Side-chain replacements in a minibinder against an AfsR/SARP family regulator

The starting design was a 67-residue minibinder that laid its first helix, several strands and a second helix against an AfsR/SARP family transcriptional regulator from Actinomycetes, possibly a single domain of that protein.

Target sequence: MAAGPAPPTVRVEVLGPLRLLVDGAPVDVPGPKRRAALALLALAEGRIVTLDRLVDALWPSEVPESGRQALHNHVSRLRAHLGPAAARLETRHDGYRLALGDDELDVAQARASLATARATARR

Starting binder sequence: SSLSREEGVEALYSGRARATVAEDGSVILIYKDDDGNVQSYRFNGERWVPSSMSPEKARRYYDLQIQ

Predicted starting complex, target first:
Amino acid sequence: MAAGPAPPTVRVEVLGPLRLLVDGAPVDVPGPKRRAALALLALAEGRIVTLDRLVDALWPSEVPESGRQALHNHVSRLRAHLGPAAARLETRHDGYRLALGDDELDVAQARASLATARATARR
Amino acid sequence: SSLSREEGVEALYSGRARATVAEDGSVILIYKDDDGNVQSYRFNGERWVPSSMSPEKARRYYDLQIQ
């Protein structure tokens, strides 16, 4: 791990239109399948999403023979969109993961706020 | 017919709903009702409202997201 400037910030919003922010700036992610891949990776909250699951979600009716290569290309483009934060999107032997903390994903923040509100209401 | 933001988030994290993404990149919840039929909802910024996804497509996404 290099010691250097502050790590880039990342945020993904999946409640409403999909948004990707890097260092606070919105980044365009063109294409519905690429956006779907980003959203699925974000919804996994740092868990590995297998190649088979990603391919099946992006091509739910029939997976083209080039489906795995098309997925790898979408991931490569997602890394380009992440720019300085590209390391957050990790290749693993069985798939990909997007490293996000709870404060970096709007739906995870909503879950945490809901848990707090329920605990308070019980009192 | 709509769900509050909290109801949809709770359904997702409790496992009663599955998530997929619409063509415009928005999250779609696929919620299974008591009769086993799937319903799809889109978050409009305030509430989860019925989406325009066909029941057949919603069922396909639900079956792919189980596990």
């Amino acid at each position: 791990m290099a010691a250097g400037p502050a790590p880039p910030t990342v945020r993904v919003e999946v409640l409403g239109p999909l948004r990707l922010l890097v260092d606070g700036a919105p980044v365009d992610v063109p294409g519905p399948k690429r956006r779907a891949a980003l959203a699925l990776l974000a919804l996994a909250e740092g868990r590995i999403v297998t190649l088979d699951r990603l391919v099946d979600a992006l091509w739910p009716s029939e997976v083209p023979e080039s489906g795995r290569q098309a997925l790898h290309n979408h991931v490569s483009r997602l890394r380009a969109h992440l720019g300085p934060a590209a390391a957050r999107l990790e290749t693993r032997h069985d798939g990909y993961r997007l490293a996000l903390g709870d404060d970096e994903l709007d739906v995870a923040q909503a879950r945490a706020s809901l848990a707090t509100a329920r605990a308070t209401a019980r009192r | 017919s709509s769900l509050s933001r909290e109801e949809g988030v709770e359904a997702l994290y409790s496992g009663r709903a599955r998530a997929t993404v619409a063509e415009d990149g928005s999250v779609i919840l696929i919620y299974k009702d008591d009769d086993g039929n799937v319903q799809s909802y889109r978050f409009n910024g305030e509430r989860w409202v019925p989406s325009s996804m066909s029941p057949e497509k919603a069922r396909r996404y639900y079956d792919l997201q189980i596990q």

On the binder's first helix, E6, V9 and Y13 lay along the target helix bearing V107, A110, R111 and L114, and E10 formed a salt bridge with target R118. From the strands, V21 rested on target A36 and A39, V27 on target V14, and F43 and W48 on target L15. On the second helix, Y61 met target P60 and L64 met target D56. Every structure and outcome here came from a prediction model, and no binding was measured.

The first mutant replaced I with P at position 66, a loop residue with no steady target contact. Our model estimated that binding was essentially unchanged. Proline made no contact either, and the starting design remained the current lead.

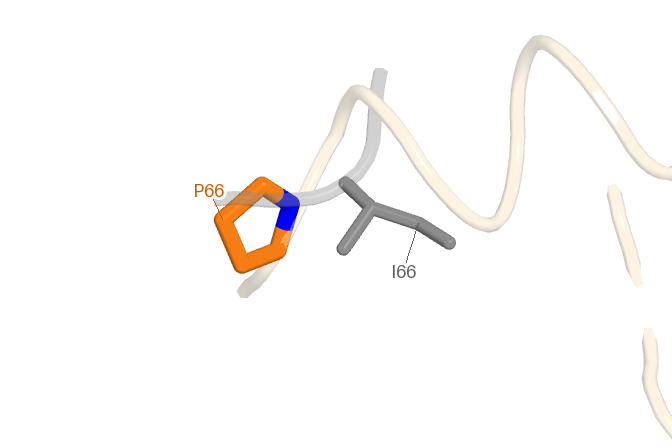
The site of I to P at position 66, with no target residue near enough to draw; close-ups show old side chains in gray, new ones in orange and target residues in blue. Dashes in these pictures mark polar contacts in a single prediction; a bond that most other predictions lack is treated as absent in the text.

The next mutant combined E to D at position 10, the partner of target R118, with S to T at position 26, a strand residue away from the target. Predicted binding moved neither up nor down, and the pair was not kept. D10 preserved the salt bridge and packed on target L114, so a shorter acid apparently sufficed. T26 made no contact.

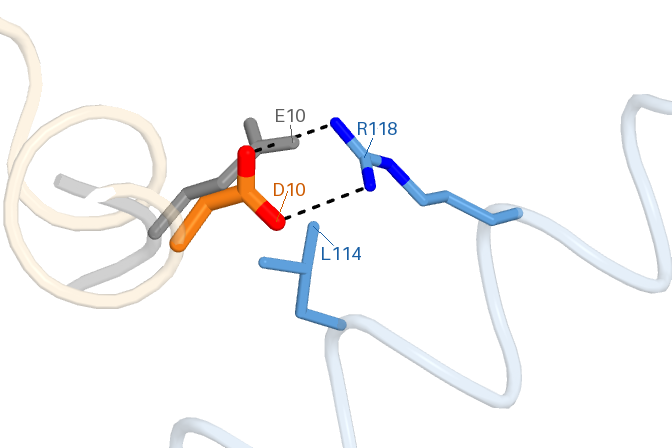
E to D at position 10, with target L114 and R118.

N to D at position 44 altered a loop residue that had no lasting contact. This proved a neutral replacement for predicted binding and was left behind. D44 also stayed clear of the target, although binder E10 gained packing against target R118.

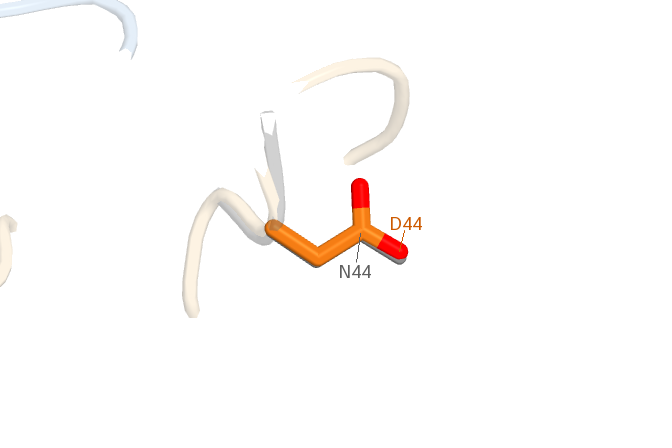
N to D at position 44, with the old binder laid onto the new pose and no target residue near enough to draw.

E to V at position 10 returned to the acid paired with target R118. This mutant was expected to bind far less tightly and was dropped. The model could not place it with confidence. Since aspartate had been tolerated and valine cannot form a salt bridge, the negative charge probably helped anchor this helix.

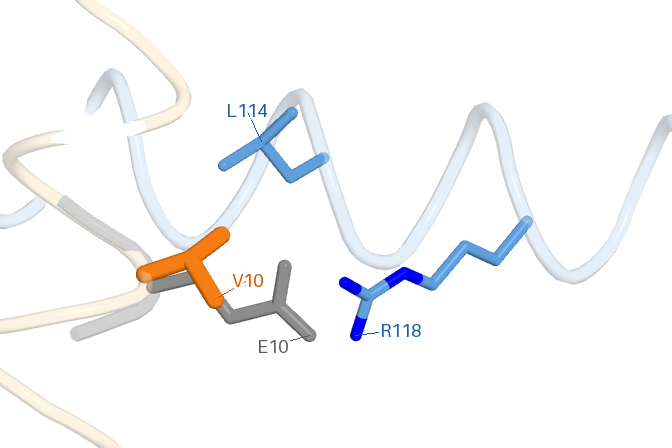
E to V at position 10, with target L114 and R118.

L to A at position 12 shortened a first-helix residue that only grazed target L43 and V107. The model estimated diminished binding and gave no reliable pose, so leucine stayed. Such light contacts hardly explained the loss, but L12 may have supported the binder's own packing.

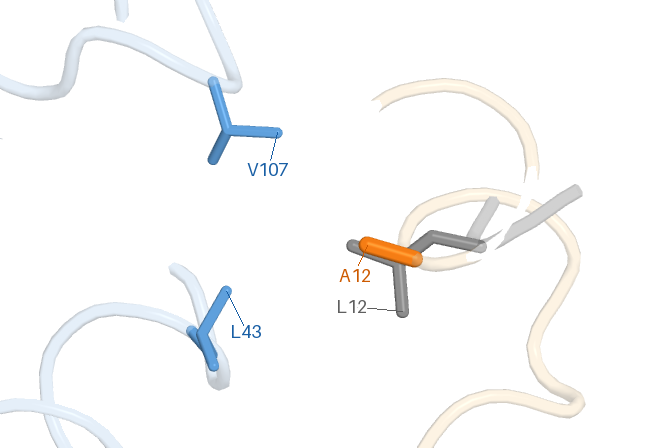
L to A at position 12, with target L43 and V107.

Another mutant joined E to D at position 10, Y to A at position 13 and Q to F at position 65. E10 paired with target R118, Y13 hydrogen-bonded to target E45 and packed on E45, V107 and R111, and Q65 brushed target R53. The predicted direction was downward, the pose was uncertain, and the set was discarded. D10 had been tolerated before, so the lost tyrosine was a plausible cause, though F65 could not be excluded.

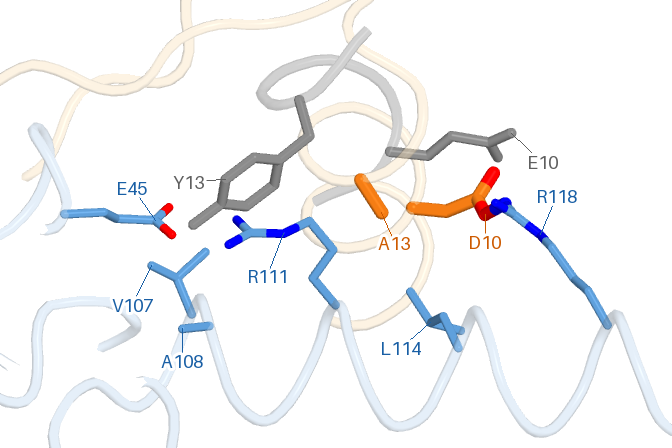
Y to A at position 13 and E to D at position 10, with target residues including E45, V107, R111 and R118.

V to Y at position 9, V to S at position 21 and W to M at position 48 came together. V9 packed on target V107, A110 and R111, V21 on A36 and A39, and W48 on L15. The set was a severe downgrade to predicted binding and was rejected. No dependable pose emerged. Crowding by tyrosine, a polar serine on a nonpolar patch and loss of the tryptophan ring could each have contributed.

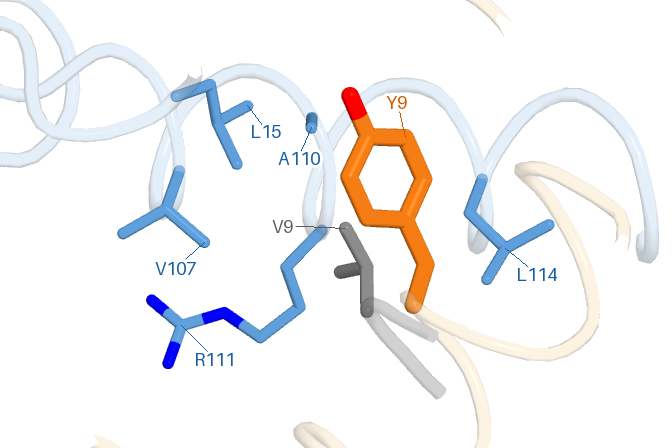
V to Y at position 9, laid onto the earlier design's pose, with target L15, V107, A110, R111 and L114.

F to R at position 43 exchanged a strand residue that packed on target L15. With arginine, the binder was expected to bind about as tightly, and phenylalanine was retained. R43 still packed on L15 and hydrogen-bonded to its backbone, which perhaps compensated for the missing ring.

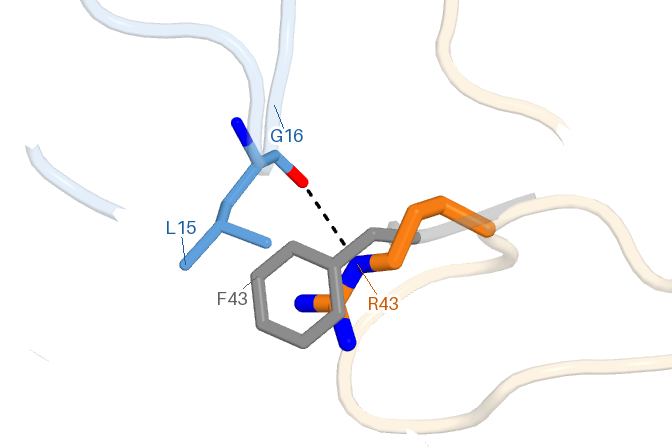
F to R at position 43, with target L15 and G16.

V to F at position 38, in a strand, was paired with K to R at position 57, in the second helix. Neither old residue had a steady target contact. The model estimated that the pair boosted binding, and this mutant became the current lead. R57 packed on target P60 and hydrogen-bonded to target S61, while binder F43 gained target G16. Arginine's reach may have helped, but F38, though off the interface, could also have contributed.

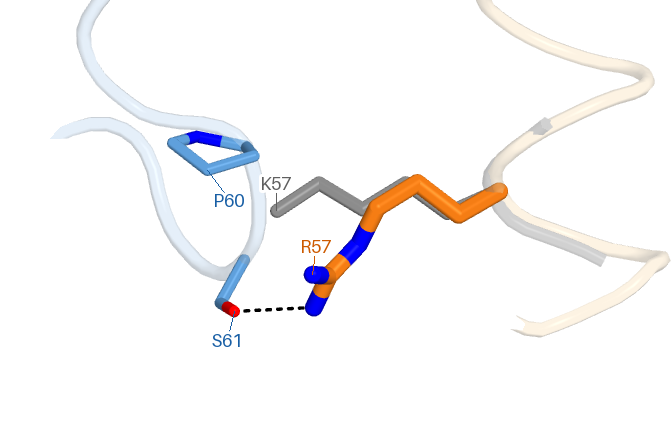
K to R at position 57, with target P60 and S61 and the old binder laid onto the new pose.

The following mutant carried D to W at position 24, which skimmed target R35, and R to M at position 60, which formed a salt bridge with target D56. Predicted binding went down, and neither replacement was kept. W24 only brushed target P32 and R35, and M60 lost contact, although binder R57 gained a hydrogen bond to the backbone of target P60. The broken salt bridge was a likely cost, but it was not tested alone.

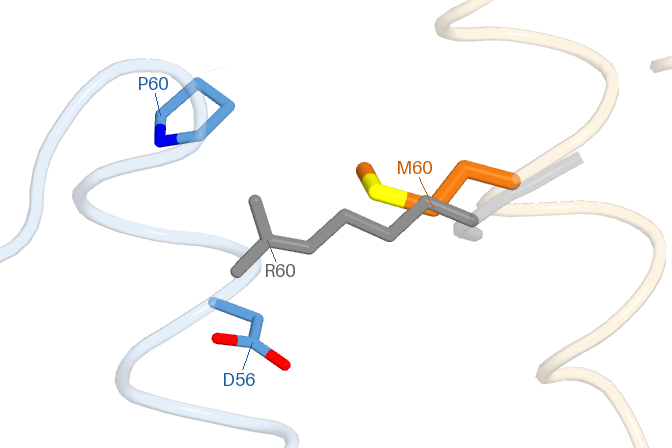
R to M at position 60 of the binder, with target D56 and P60.

Y to V at position 61 trimmed a residue that by now lightly touched target D56, A57 and P60. It was an upgrade to predicted binding and entered the current lead. V61 merely grazed D56, but binder R57 gained a salt bridge and a hydrogen bond with that residue, and the backbone of binder A19 hydrogen-bonded to target R53. Removing the ring may have let its neighbors settle more favorably.

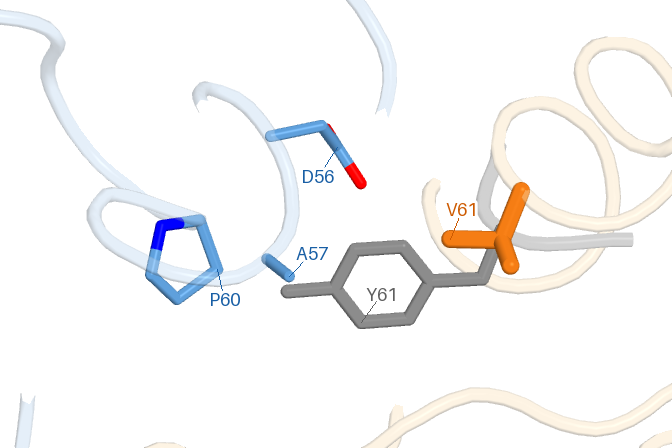
Y to V at position 61, with target D56, A57 and P60.

Next came G to V at position 8, S to D at position 14 and A to L at position 19. G8 and S14 had no steady contact, and A19 had its backbone bond to target R53. The mutant was expected to bind more tightly and became the current lead.

The pose shifted. V8 brushed target L15, L19 packed on target L43 and V107, and D14 formed the salt bridge with target R118 that E10 lost. Binder R5 gained target L15, and E10 and Y13 gained target L114, while E6 left L114 and V9 left R111. Fuller nonpolar packing and a repositioned acid were plausible benefits, though their shares could not be separated.

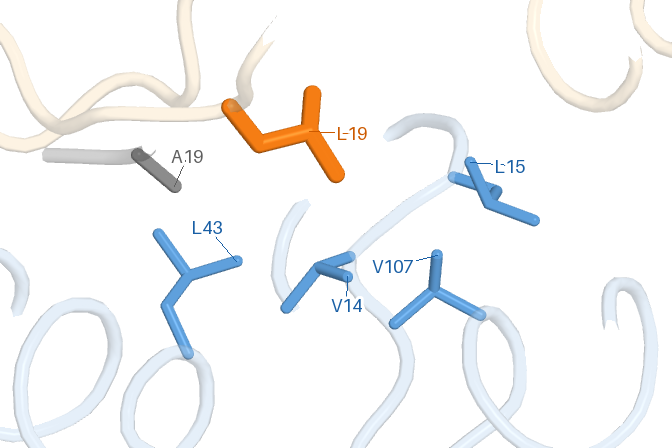
A to L at position 19, with target V14, L15, L43 and V107.

V to K at position 61 changed a residue that no longer contacted the target. The model estimated improved binding, and lysine was carried forward. K61 made no steady contact either, so the effect was presumably indirect. Binder V9 gained target L15, W48 gained G16 and the Q65 backbone bonded to R53, while binder V21 left target A39 and E23 left P60.

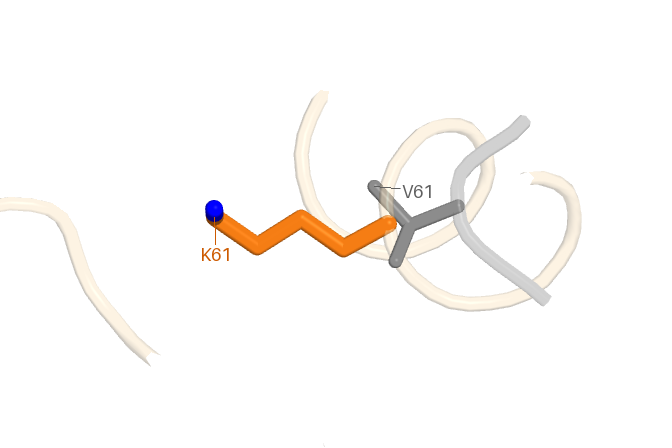
V to K at position 61, with no target residue near enough to draw.

A further mutant combined Y to F at position 13, L to A at position 19 and S to T at position 26. Y13 lay on target R111, L114, A115 and R118, L19 on L43 and V107, and S26 on nothing. Predicted binding fell sharply, and the set was dropped. F13 kept the same partners and T26 still had none, but A19 lost V107, and packing shifted elsewhere. The smaller residue at 19 was the leading suspect, although the missing tyrosine hydroxyl might also have mattered.

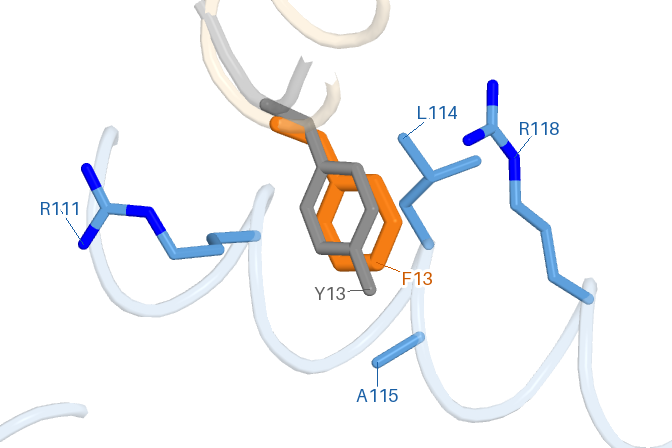
Y to F at position 13, with target R111, L114, A115 and R118.

E to K at position 23 and Q to A at position 65 altered two loops. E23 grazed target P32 and P60, and the Q65 backbone hydrogen-bonded to target R53. The pair was a predicted upgrade and gave a new current lead. K23 brushed only P32, A65 kept the backbone bond, and binder I66 lost its packing on R53. These contacts did not explain the gain.

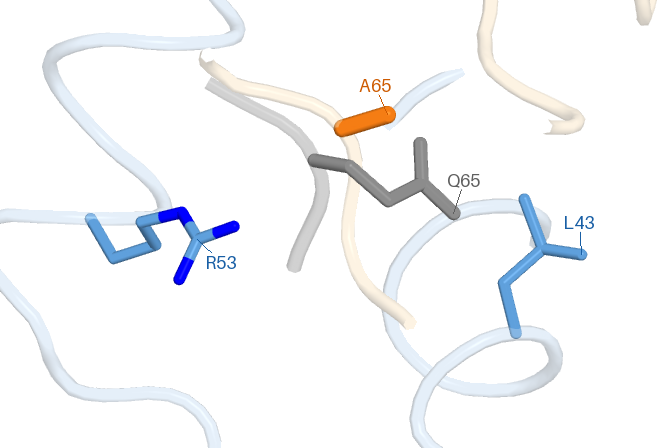
Q to A at position 65, with target L43 and R53.

L to E at position 19 changed the leucine resting on target L43 and V107. With glutamate, the binder was expected to bind much less tightly, so leucine stayed. E19 touched L43 but lost V107, as alanine had. This single replacement suggested that the patch needed a sizeable nonpolar side chain and suited a charge poorly.

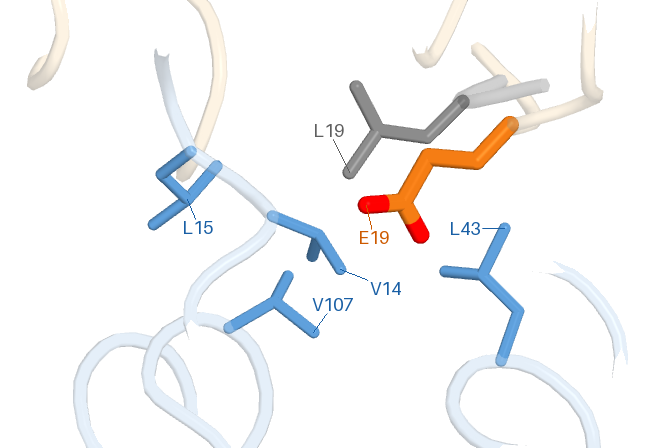
L to E at position 19, with target V14, L15, L43 and V107.

S to M at position 1 and Y to L at position 31, both away from the target, accompanied I to P at position 66. I66 now packed on target L40, A44 and V49. The model estimated greatly diminished binding, and the mutant was discarded. None of the new residues held a target contact, and losses elsewhere included the backbone bond from binder L64 to target R53. Proline, harmless while this position was idle, probably now removed useful packing, though L31 might also have disturbed the fold.

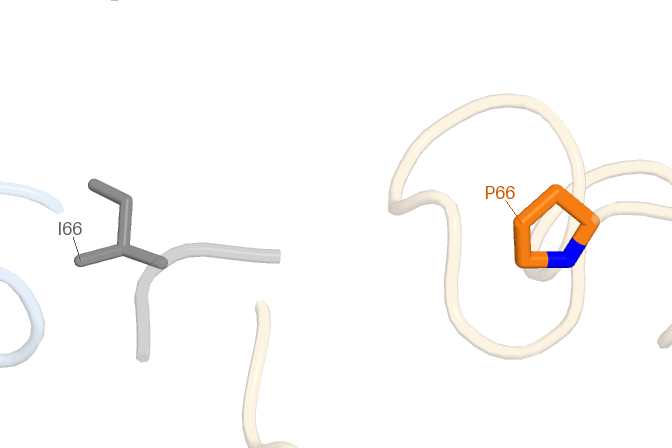
I to P at position 66, with the old binder laid onto the new pose and no target residue near enough to draw.

F to Y at position 43 added a hydroxyl to a ring lying on target G16 and P17. Predicted binding stayed level, and the current lead stood. Y43 packed on the same residues, so the hydroxyl apparently added little.

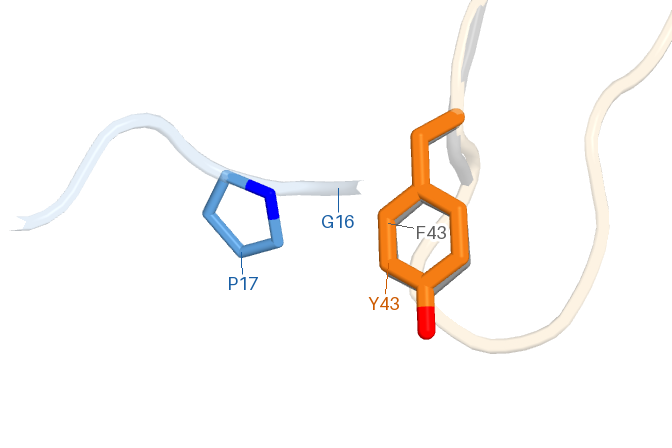
F to Y at position 43, with target G16 and P17.

L to F at position 12 was combined with K to V at position 23. L12 lightly touched target L15 and V107, and K23 target P32. This was a large downgrade to predicted binding and was not kept. F12 packed on target V107 and R111, and V23 on P60. Binder I66 gained target L43 and R53, but V21 traded target L40 for A39, W48 lost G16, and Q67 lost its backbone bond to R47. Either replacement could have nudged the binder out of a better fit.

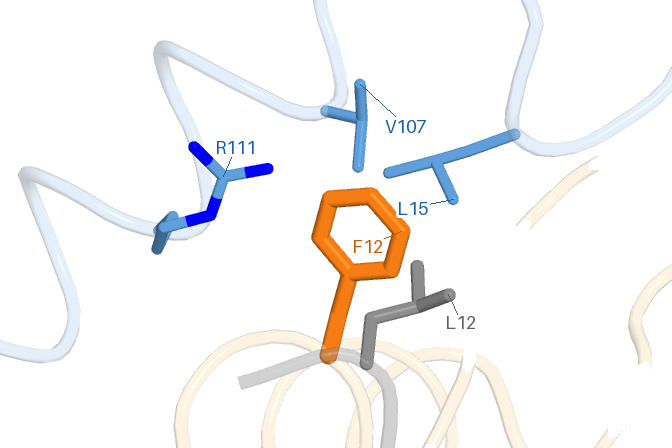
L to F at position 12, with target L15, V107 and R111.

The best design overall was therefore the one that gained K23 and A65, on top of V8, D14, L19, F38, R57 and K61. It was predicted to bind far better than the start, with a confidently modelled interface.

Final binder sequence: SSLSREEVVEALYDGRARLTVAKDGSVILIYKDDDGNFQSYRFNGERWVPSSMSPERARRKYDLAIQ

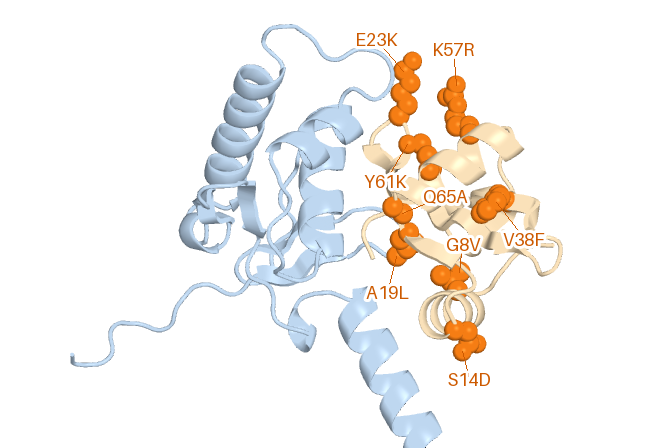
The final complex, with the target in pale blue, the binder in pale orange and side chains that differ from the start as orange spheres.

For this target, the predictions favored a broad nonpolar interface edged with polar contacts. Leucine at binder position 19, against target L43 and V107, had the clearest support. V9 and the aromatic Y13 covered the target helix around L114, and an acid faced target R118, first from position 10 and later from 14. V21 and I66 covered the patch around target L40, while R5, V27, F43 and W48 lined the target loop from V14 to L18, with position 43 also tolerating tyrosine or, earlier, arginine. The backbone of binder residues 64, 65 and 67 bonded to target R53 and R47.

The predictions also favored lysine over valine, and valine over tyrosine, at position 61, and leaned toward keeping L12 and R60. They argued against a charged or very small residue at 19, against removing the acid facing R118, and probably against proline at 66 once that residue had joined the interface.